# Side-chain changes in a nanobody against RimM

The target is the bacterial ribosome maturation factor RimM: MQLVVGRIGRPHGVRGDVTVEVRTDDPELRFAVGTPVATDPADRGPLVVTGRRWHKGVLLLTFEGVTDRDAAEELRGTMLVIDSSEVTPSDDPDEFHDHQLIGLAVETVSGEAVGEVEDVLHHGQDLLVVRRKGQEDALIPFVRALVPEVDVEAGRLVVDPPEGLL

The starting nanobody, numbered sequentially along its chain: QVQLVESGGGLVQAGGSLRLSCTASGRTSSIFLTAWFRQAPGKEREFLATVGWKSGSPYYMDSVKGRFTISRDKGKNTVYLQMDSLKPEDTAVYYCTALSRDEKLEMYWGQGTQVTVSS

Computed backbone of the complex, before any changes:
């Protein structure tokens, strides 16, 4: 199964740098210098990372053979992908990768449907963005006290929402 | 595109209070939630509290529950963080954030405001 680990954005500068929207919780692994990265559409890659840096919170990559702005612009919108078999399951039973969490049905400890995990944010604290039908999306800290159960195989995640969370 | 501007930071003695404000401008109609984070020197960014933009319902992490109060004024496109019983460990740069959905989910950050709590 193909998993998106990033999306190439606009060129940065004139030497082939591109911005990358990070879609993985392990960018140091997925975008290490020397790493061949598959693409969608497949004919745009694989791309071999030759440089990686963070600039004002934005990931910038360079790739072998992509050395000017015109070449970088041709890559805009390209998805950086891996096969799901390349994702090593965590040894910690409480540790989950983003792709395991996105799409899970969310219900309360009493069994009430809440919505679906749309995204996972990583800003020192892992946070679930939960899309709800007819209500504002919820932002739920991903901690055991608030998320007592995650069942990836059943496709569901259980929350114990205190007042104000939902 | 949404711009967030924080204000109200400064130096305060332990046990004191500060009120931070954050004003949103630009395409604010798609904002559905606002939140405060902080980052102390050499530490990871810490999530503190949220408030639903439409509902006004707040949520607090345990580290600040009972001491901090988040609220918002939709008429002024402003979110507030009232910080009481401040401790030296609350010293940090405080960031206002907003989550918005127009075509896709977007997260916006202010530049931050420094809060320094002296003993």
């Amino acid at each position: 199964m193909q998993l998106v680990v990033g999306r190439i954005g606009r060129p940065h500068g004139v030497r082939g740098d591109v911005t990358v929207e990070v879609r993985t919780d392990d960018p140091e692994l997925r975008f290490a210098v020397g790493t061949p990265v598959a693409t969608d559409p497949a004919d745009r890659g694989p791309l071999v990372v030759t440089g990686r840096r963070w600039h004002k919170g934005v990931l910038l990559l360079t790739f072998e053979g992509v050395t000017d702005r015109d070449a970088a612009e041709e890559l805009r919108g390209t998805m950086l992908v891996i096969d799901s078999s390349e994702v090593t399951p965590s040894d910690d039973p409480d540790e989950f990768h983003d792709h395991q969490l996105i799409g899970l049905a969310v219900e309360t400890v009493s069994g009430e449907a809440v919505g679906e995990v749309e995204d996972v944010l990583h800003h020192g604290q892992d946070l679930l963005v939960v899309r709800r039908k007819g209500q504002e999306d919820a932002l739920i800290p991903f901690v055991r006290a608030l998320v007592p159960e995650v069942d990836v195989e059943a496709g569901r995640l259980v929350v114990d929402p205190p007042e104000g969370l939902l | 595109q949404v711009q967030l501007v924080e204000s109200g930071g400064g130096l305060v003695q332990a046990g004191g209070s500060l009120r931070l404000s954050c004003t949103a401008s630009g395409r604010t109609s798609s904002i559905f939630l606002t939140a405060w984070f902080r980052q102390a020197p050499g530490k990871e960014r810490e999530f503190l509290a949220t408030v639903g933009w439409k509902s006004g319902s707040p949520y607090y992490m345990d580290s600040v529950k009972g001491r901090f109060t988040i609220s918002r004024d939709k008429g002024k496109n402003t979110v507030y963080l009232q910080m009481d019983s401040l401790k030296p460990e609350d010293t940090a740069v405080y960031y206002c954030t907003a989550l918005s959905r127009d075509e896709k989910l977007e997260m916006y950050w202010g530049q931050g405001t420094q809060v320094t709590v002296s003993s």

Every structure and binding effect we discuss is a computed prediction rather than a measurement.

## F32R+R101Q

We begin with two nanobody loops. Phe32 in CDR1 rests against RimM's Glu136 and Asp137. Arg101 in CDR3 forms salt bridges with the target's Glu118 and Asp137, close to its positive Arg131.

Predicted affinity is lower, so the starting design remains our best so far, the incumbent. The variant has no reliable pose to inspect. Losing the salt bridges is a plausible cost, but we cannot separate the two changes.

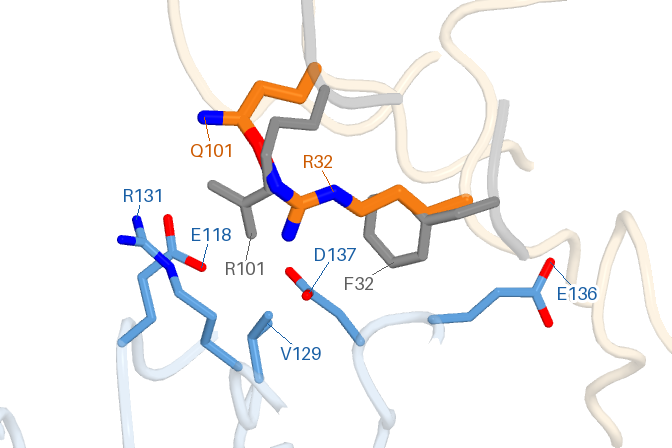
F32R+R101Q laid onto the earlier pose near Glu118, Glu136 and Asp137, with old side chains gray, new ones orange and target residues blue. Here and below, any dashes link polar atoms that lie close in one sampled model; the discussion ignores those that don't recur across predictions.

## F32Y

Now we add just a hydroxyl to Phe32, the ring lying against RimM's Glu136 and Asp137.

The result is much lower predicted affinity, and we keep phenylalanine. The binder's placement is uncertain, so we can only guess that the hydroxyl crowds this spot or is costly to strip of water.

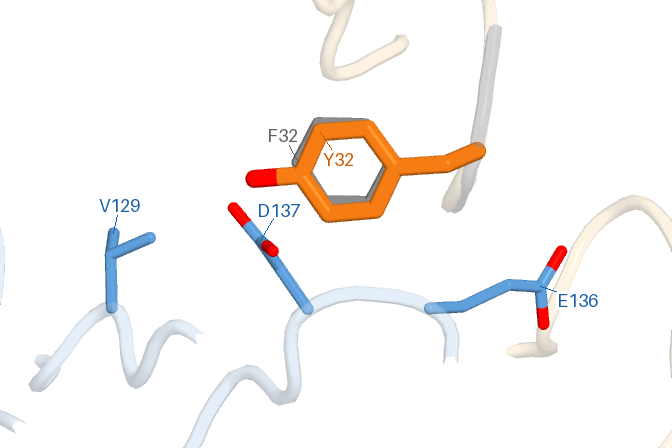
F32Y overlaid on the earlier pose, beside target Val129, Glu136 and Asp137.

## F32Y+L33F

Take that same tyrosine and also enlarge its CDR1 neighbor Leu33, which touches the target's Leu139.

Against the incumbent, predicted affinity is again much lower, with no dependable pose. The extra ring does not rescue the tyrosine, though its own effect is unknown.

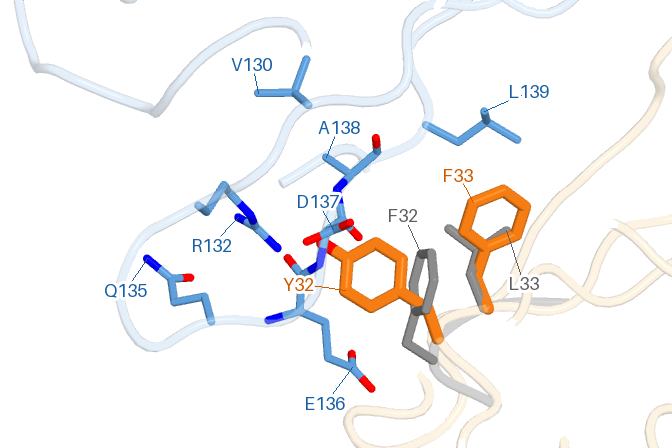
F32Y+L33F laid onto the earlier pose, near target Glu136, Asp137 and Leu139.

## S57F

Over in CDR2, Ser57 sits against Gly164 in a RimM loop. We replace it with phenylalanine.

This variant has much lower predicted affinity, and serine stays. We have no trustworthy new contacts, but glycine lets a partner approach its backbone closely, which may leave no room for a ring.

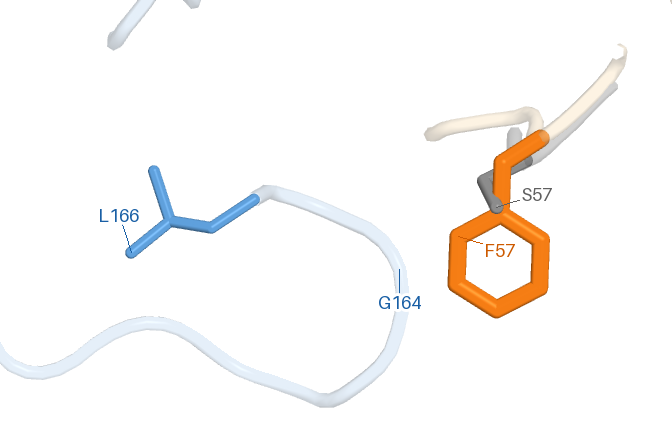
S57F with target Gly164 and Leu166.

## Y59M+L99K

Tyr59 in CDR2 lies on a hydrophobic patch made of RimM's Pro141, Leu146, Pro162 and Leu165. Leu99 in CDR3 meets the target's Leu139. One becomes methionine, the other lysine.

Predicted affinity comes out much lower, and the incumbent stands. No clear pose emerges. Losing a broad ring could be responsible, as could putting a charge against a leucine.

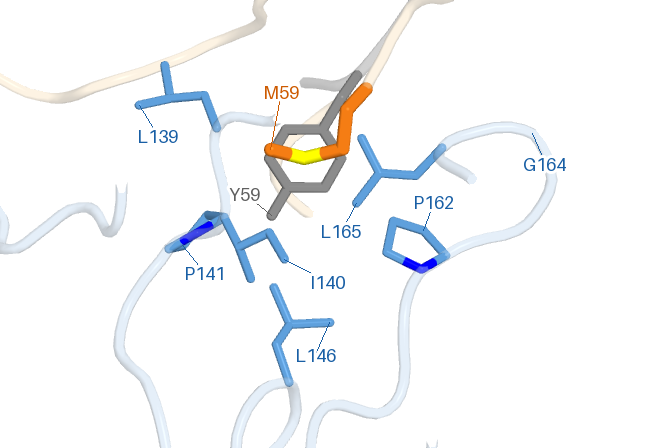
Y59M among target Pro141, Leu146, Pro162 and Leu165.

## L105F

Leu105 in CDR3 contacts Asp119 and Val129 on RimM's strands. What happens with phenylalanine here?

We get much lower predicted affinity, so the incumbent keeps leucine. With the pose unresolved, contacts cannot explain why.

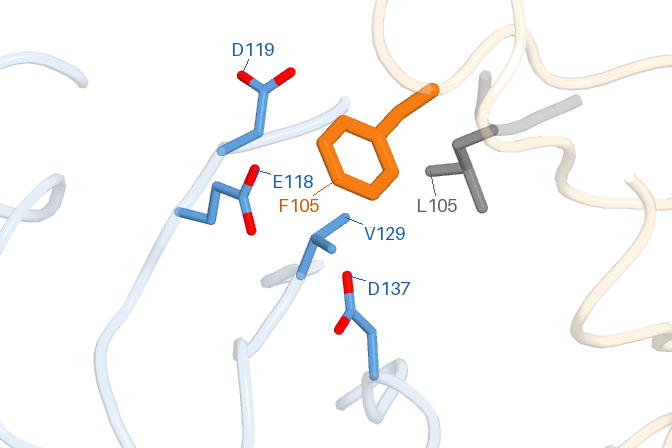
L105F near target Glu118, Asp119 and Val129.

## G52K+L99F

Gly52 in CDR2 only grazes the target's Glu136, and becomes lysine. Leu99, against the target's Leu139, becomes phenylalanine.

Predicted affinity is much higher, and this variant becomes the incumbent. Phe99 keeps the Leu139 contact and also reaches RimM's Leu121. Lys52 lies against the target's Leu166, although its charge comes near the positive Arg132. Added hydrophobic contact probably outweighs that repulsion, but the credit belongs to the pair.

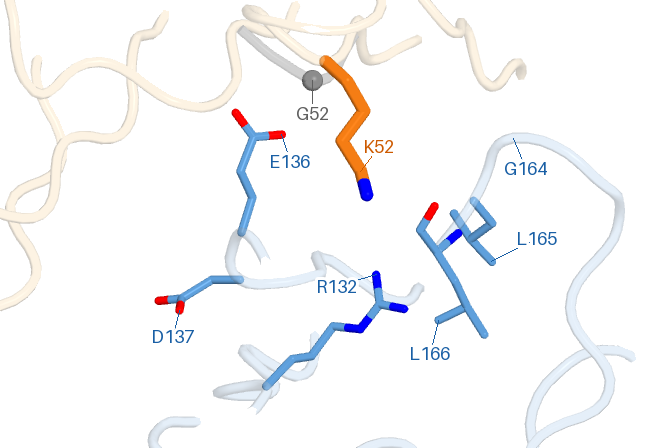
G52K with target Arg132, Glu136 and Leu166.

## S100A+M107D

Both changes are in CDR3 of our new incumbent. Ser100 makes no consistent target contact, while Met107 leans on His123 in a RimM loop.

Here predicted affinity is much lower, and neither change is kept. Asp107 does form a hydrogen bond to His123. Perhaps that fails to repay the loss of methionine's packing, or perhaps Ser100 helps shape the binder's loop.

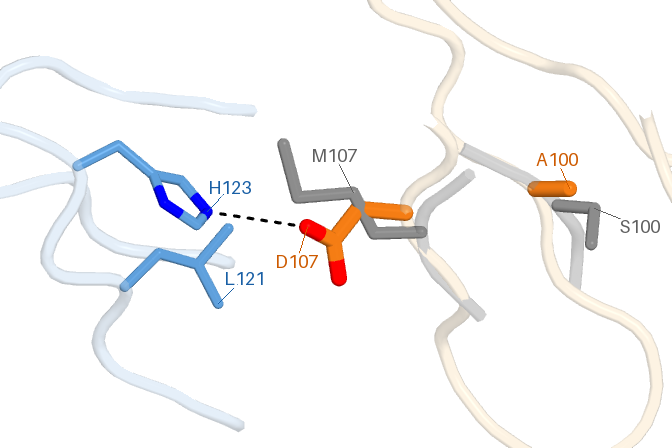
S100A+M107D with target Leu121 and His123.

## K54H+R101Y

Next we exchange two positive residues for rings. Lys54 in CDR2 touches RimM's Glu136. Arg101 pairs with the target's Glu118 and Asp137 while lying against its Arg131.

The pair gives much lower predicted affinity, leaving the incumbent in place. The model cannot position this variant reliably, but removing positive charge beside acidic residues is a likely cost.

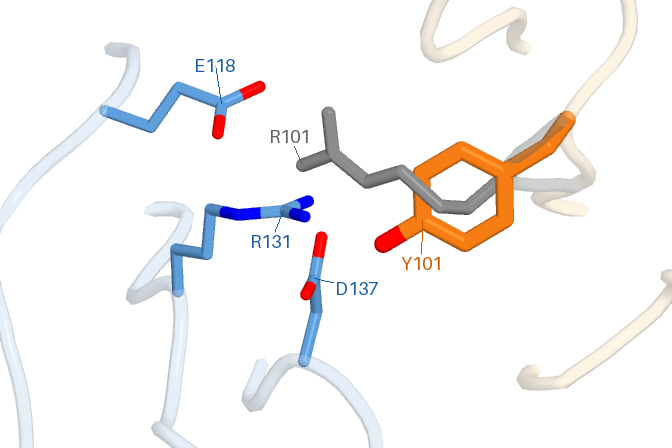
R101Y overlaid on the earlier pose, near target Glu118, Arg131 and Asp137.

## K52M+Y59W

Within CDR2, we remove the charge of Lys52, which sits by RimM's Leu166 and Arg132. We also enlarge Tyr59 on its patch of prolines and leucines.

Predicted affinity is much lower, without a convincing pose, and we keep neither change. Tryptophan may be too bulky, or lysine's charge may be useful despite the nearby arginine.

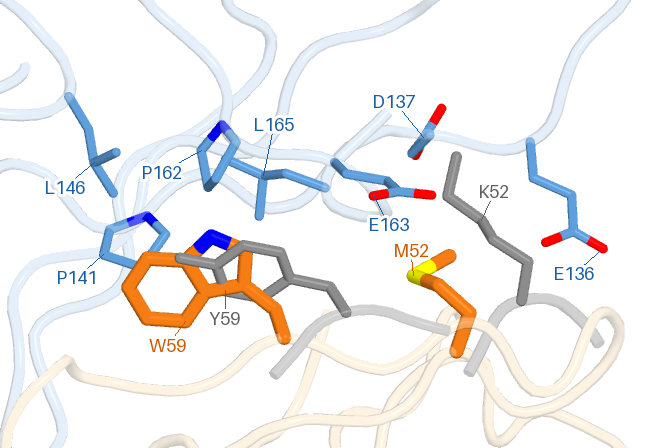
K52M+Y59W with target Glu136, Pro141, Leu146 and Leu165.

## M107E

We return to Met107, resting on the target's His123, and make it glutamate.

This time predicted affinity is higher, and Glu107 joins the incumbent. It hydrogen-bonds to His123 and touches RimM's Leu121. Aspartate also bonds to that histidine, so glutamate's extra carbon may allow better geometry and packing. Remember, though, that the aspartate variant also carries S100A.

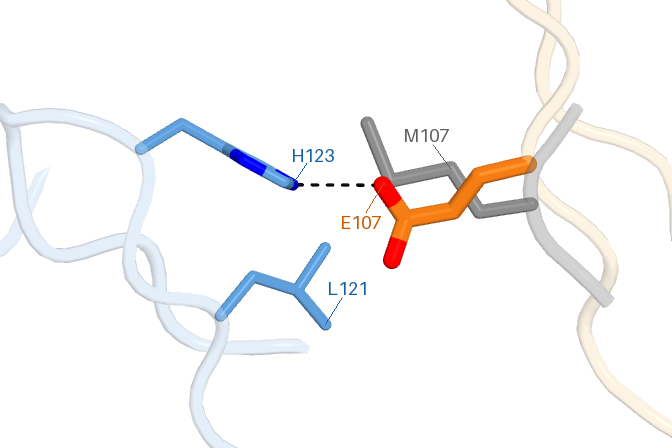
M107E beside target Leu121 and His123.

## R101Y

Now tyrosine replaces Arg101 with no accompanying change. The arginine bridges to RimM's Glu118 and Asp137, but also sits beside the like charge of Arg131.

Predicted affinity ends up much lower, so arginine stays. Tyr101 lies against Arg131 and hydrogen-bonds to it, but the salt bridges are gone. They appear to be worth more than relief from the repulsion.

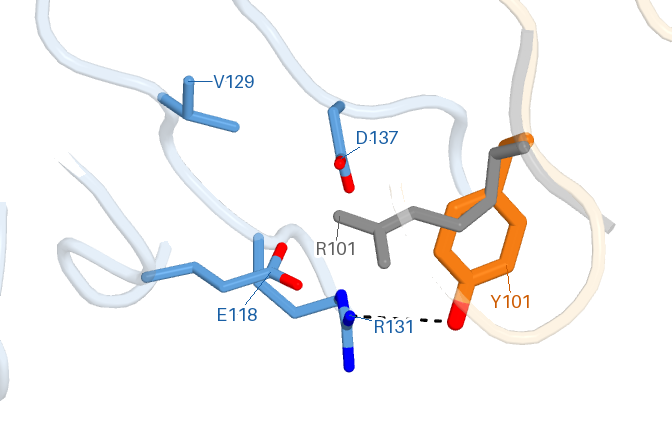
R101Y with target Glu118, Arg131 and Asp137.

## T34S+K52Y

Thr34 in CDR1 has no lasting contact with RimM, and becomes serine. Lys52, by the target's Leu166 and Arg132, becomes tyrosine.

Much lower predicted affinity leaves the incumbent as it is, and gives us no firm pose. Both variants that replace Lys52 fare poorly, which suggests that lysine matters, but each includes another change.

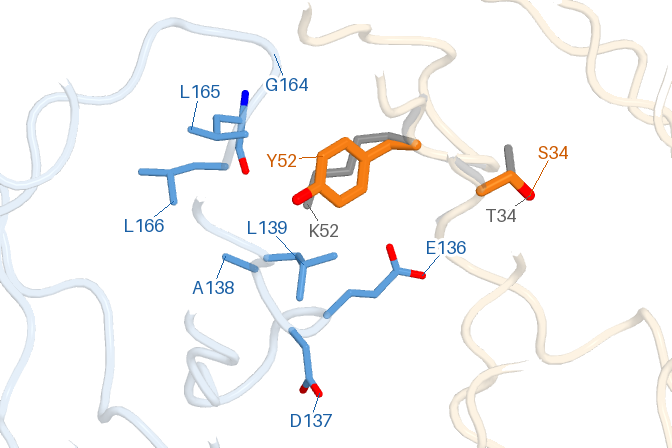
T34S+K52Y laid onto the earlier pose, near target Glu136, Asp137 and Leu166.

## K54R

In the incumbent, Lys54 touches RimM's Glu136 and forms a salt bridge with it. We substitute arginine.

Predicted affinity is essentially unchanged, and we retain lysine. Arg54 makes the same salt bridge, so either positive side chain seems to serve.

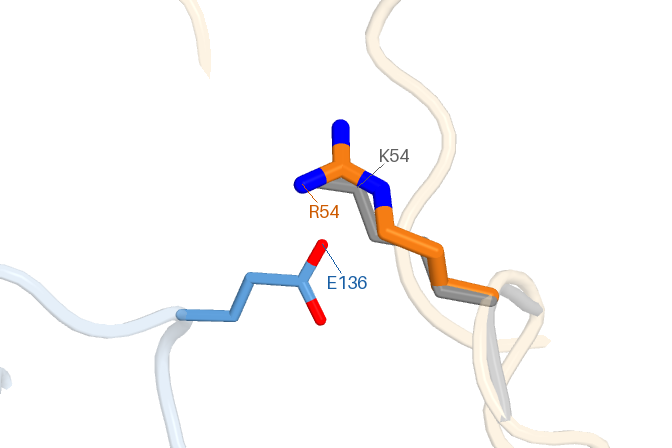
K54R beside target Glu136, with the old binder laid onto the new pose.

## L33N+L105F

Leu33, against the target's Leu139, becomes a polar asparagine. Leu105, now touching the target's Val129, becomes phenylalanine.

Together they give higher predicted affinity, and both enter the incumbent. Asn33 still touches Leu139, while Phe105 spans Val129 and Leu121 on RimM.

Other binder contacts shift too. Lys52 loses its close approach to the target's Arg132, gaining a salt bridge to Glu136 and contact with Leu165. Phe99 regains contact with Leu121. Meanwhile, Tyr59 lets go of RimM's Pro162, and framework Met61 lets go of its Pro141.

Recall that L105F alone gives much lower predicted affinity in the starting design. The ring's value therefore seems to depend on its surroundings, perhaps Phe99 or Asn33, and we cannot assign this gain to either change alone.

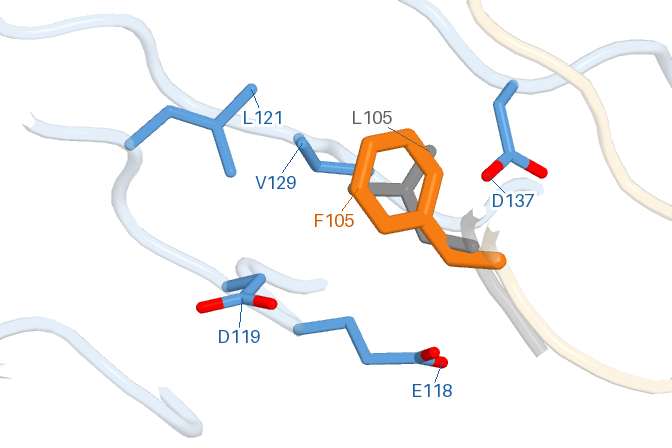
L105F near target Leu121 and Val129, with the old binder laid onto the new pose.

## L33N+G52K+L99F+L105F+M107E

This incumbent is our best design overall, with a confidently modelled interface and much higher predicted affinity than the start.

Its sequence is: QVQLVESGGGLVQAGGSLRLSCTASGRTSSIFNTAWFRQAPGKEREFLATVKWKSGSPYYMDSVKGRFTISRDKGKNTVYLQMDSLKPEDTAVYYCTAFSRDEKFEEYWGQGTQVTVSS

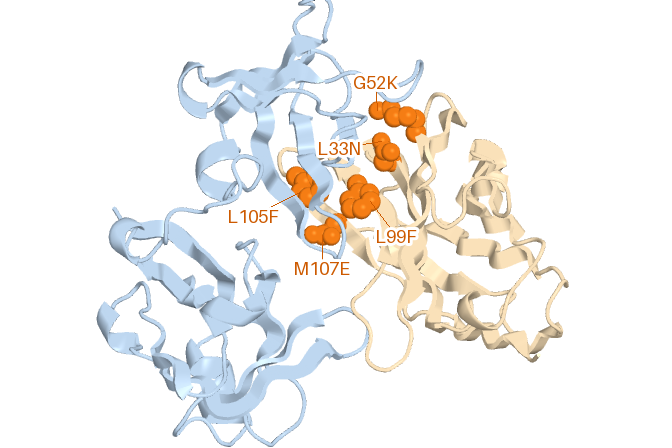
The whole complex, with RimM pale blue, the nanobody pale orange and the side chains of L33N+G52K+L99F+L105F+M107E as orange spheres.

So what does RimM want from a binder? On its hydrophobic surface, the predictions favor aromatic rings. Binder Phe99 and, in this combination, Phe105 cover the target's Leu121, Val129 and Leu139. Tyr59 and framework Phe47 meet the region around its Pro141.

Facing RimM's acidic residues, they favor positive side chains: Arg101 for Glu118 and Asp137, and Lys52 for Glu136, with lysine or arginine at binder position 54. At the target's His123, they favor a hydrogen bond from Glu107, alongside framework Phe37, Arg45 and Trp109.

The predictions argue against a hydroxyl on the binder's Phe32, a large ring at position 57, and giving up Arg101. More tentatively, because the evidence comes from paired changes, they discourage lysine at 99, aspartate at 107, and replacing Lys52 or Tyr59.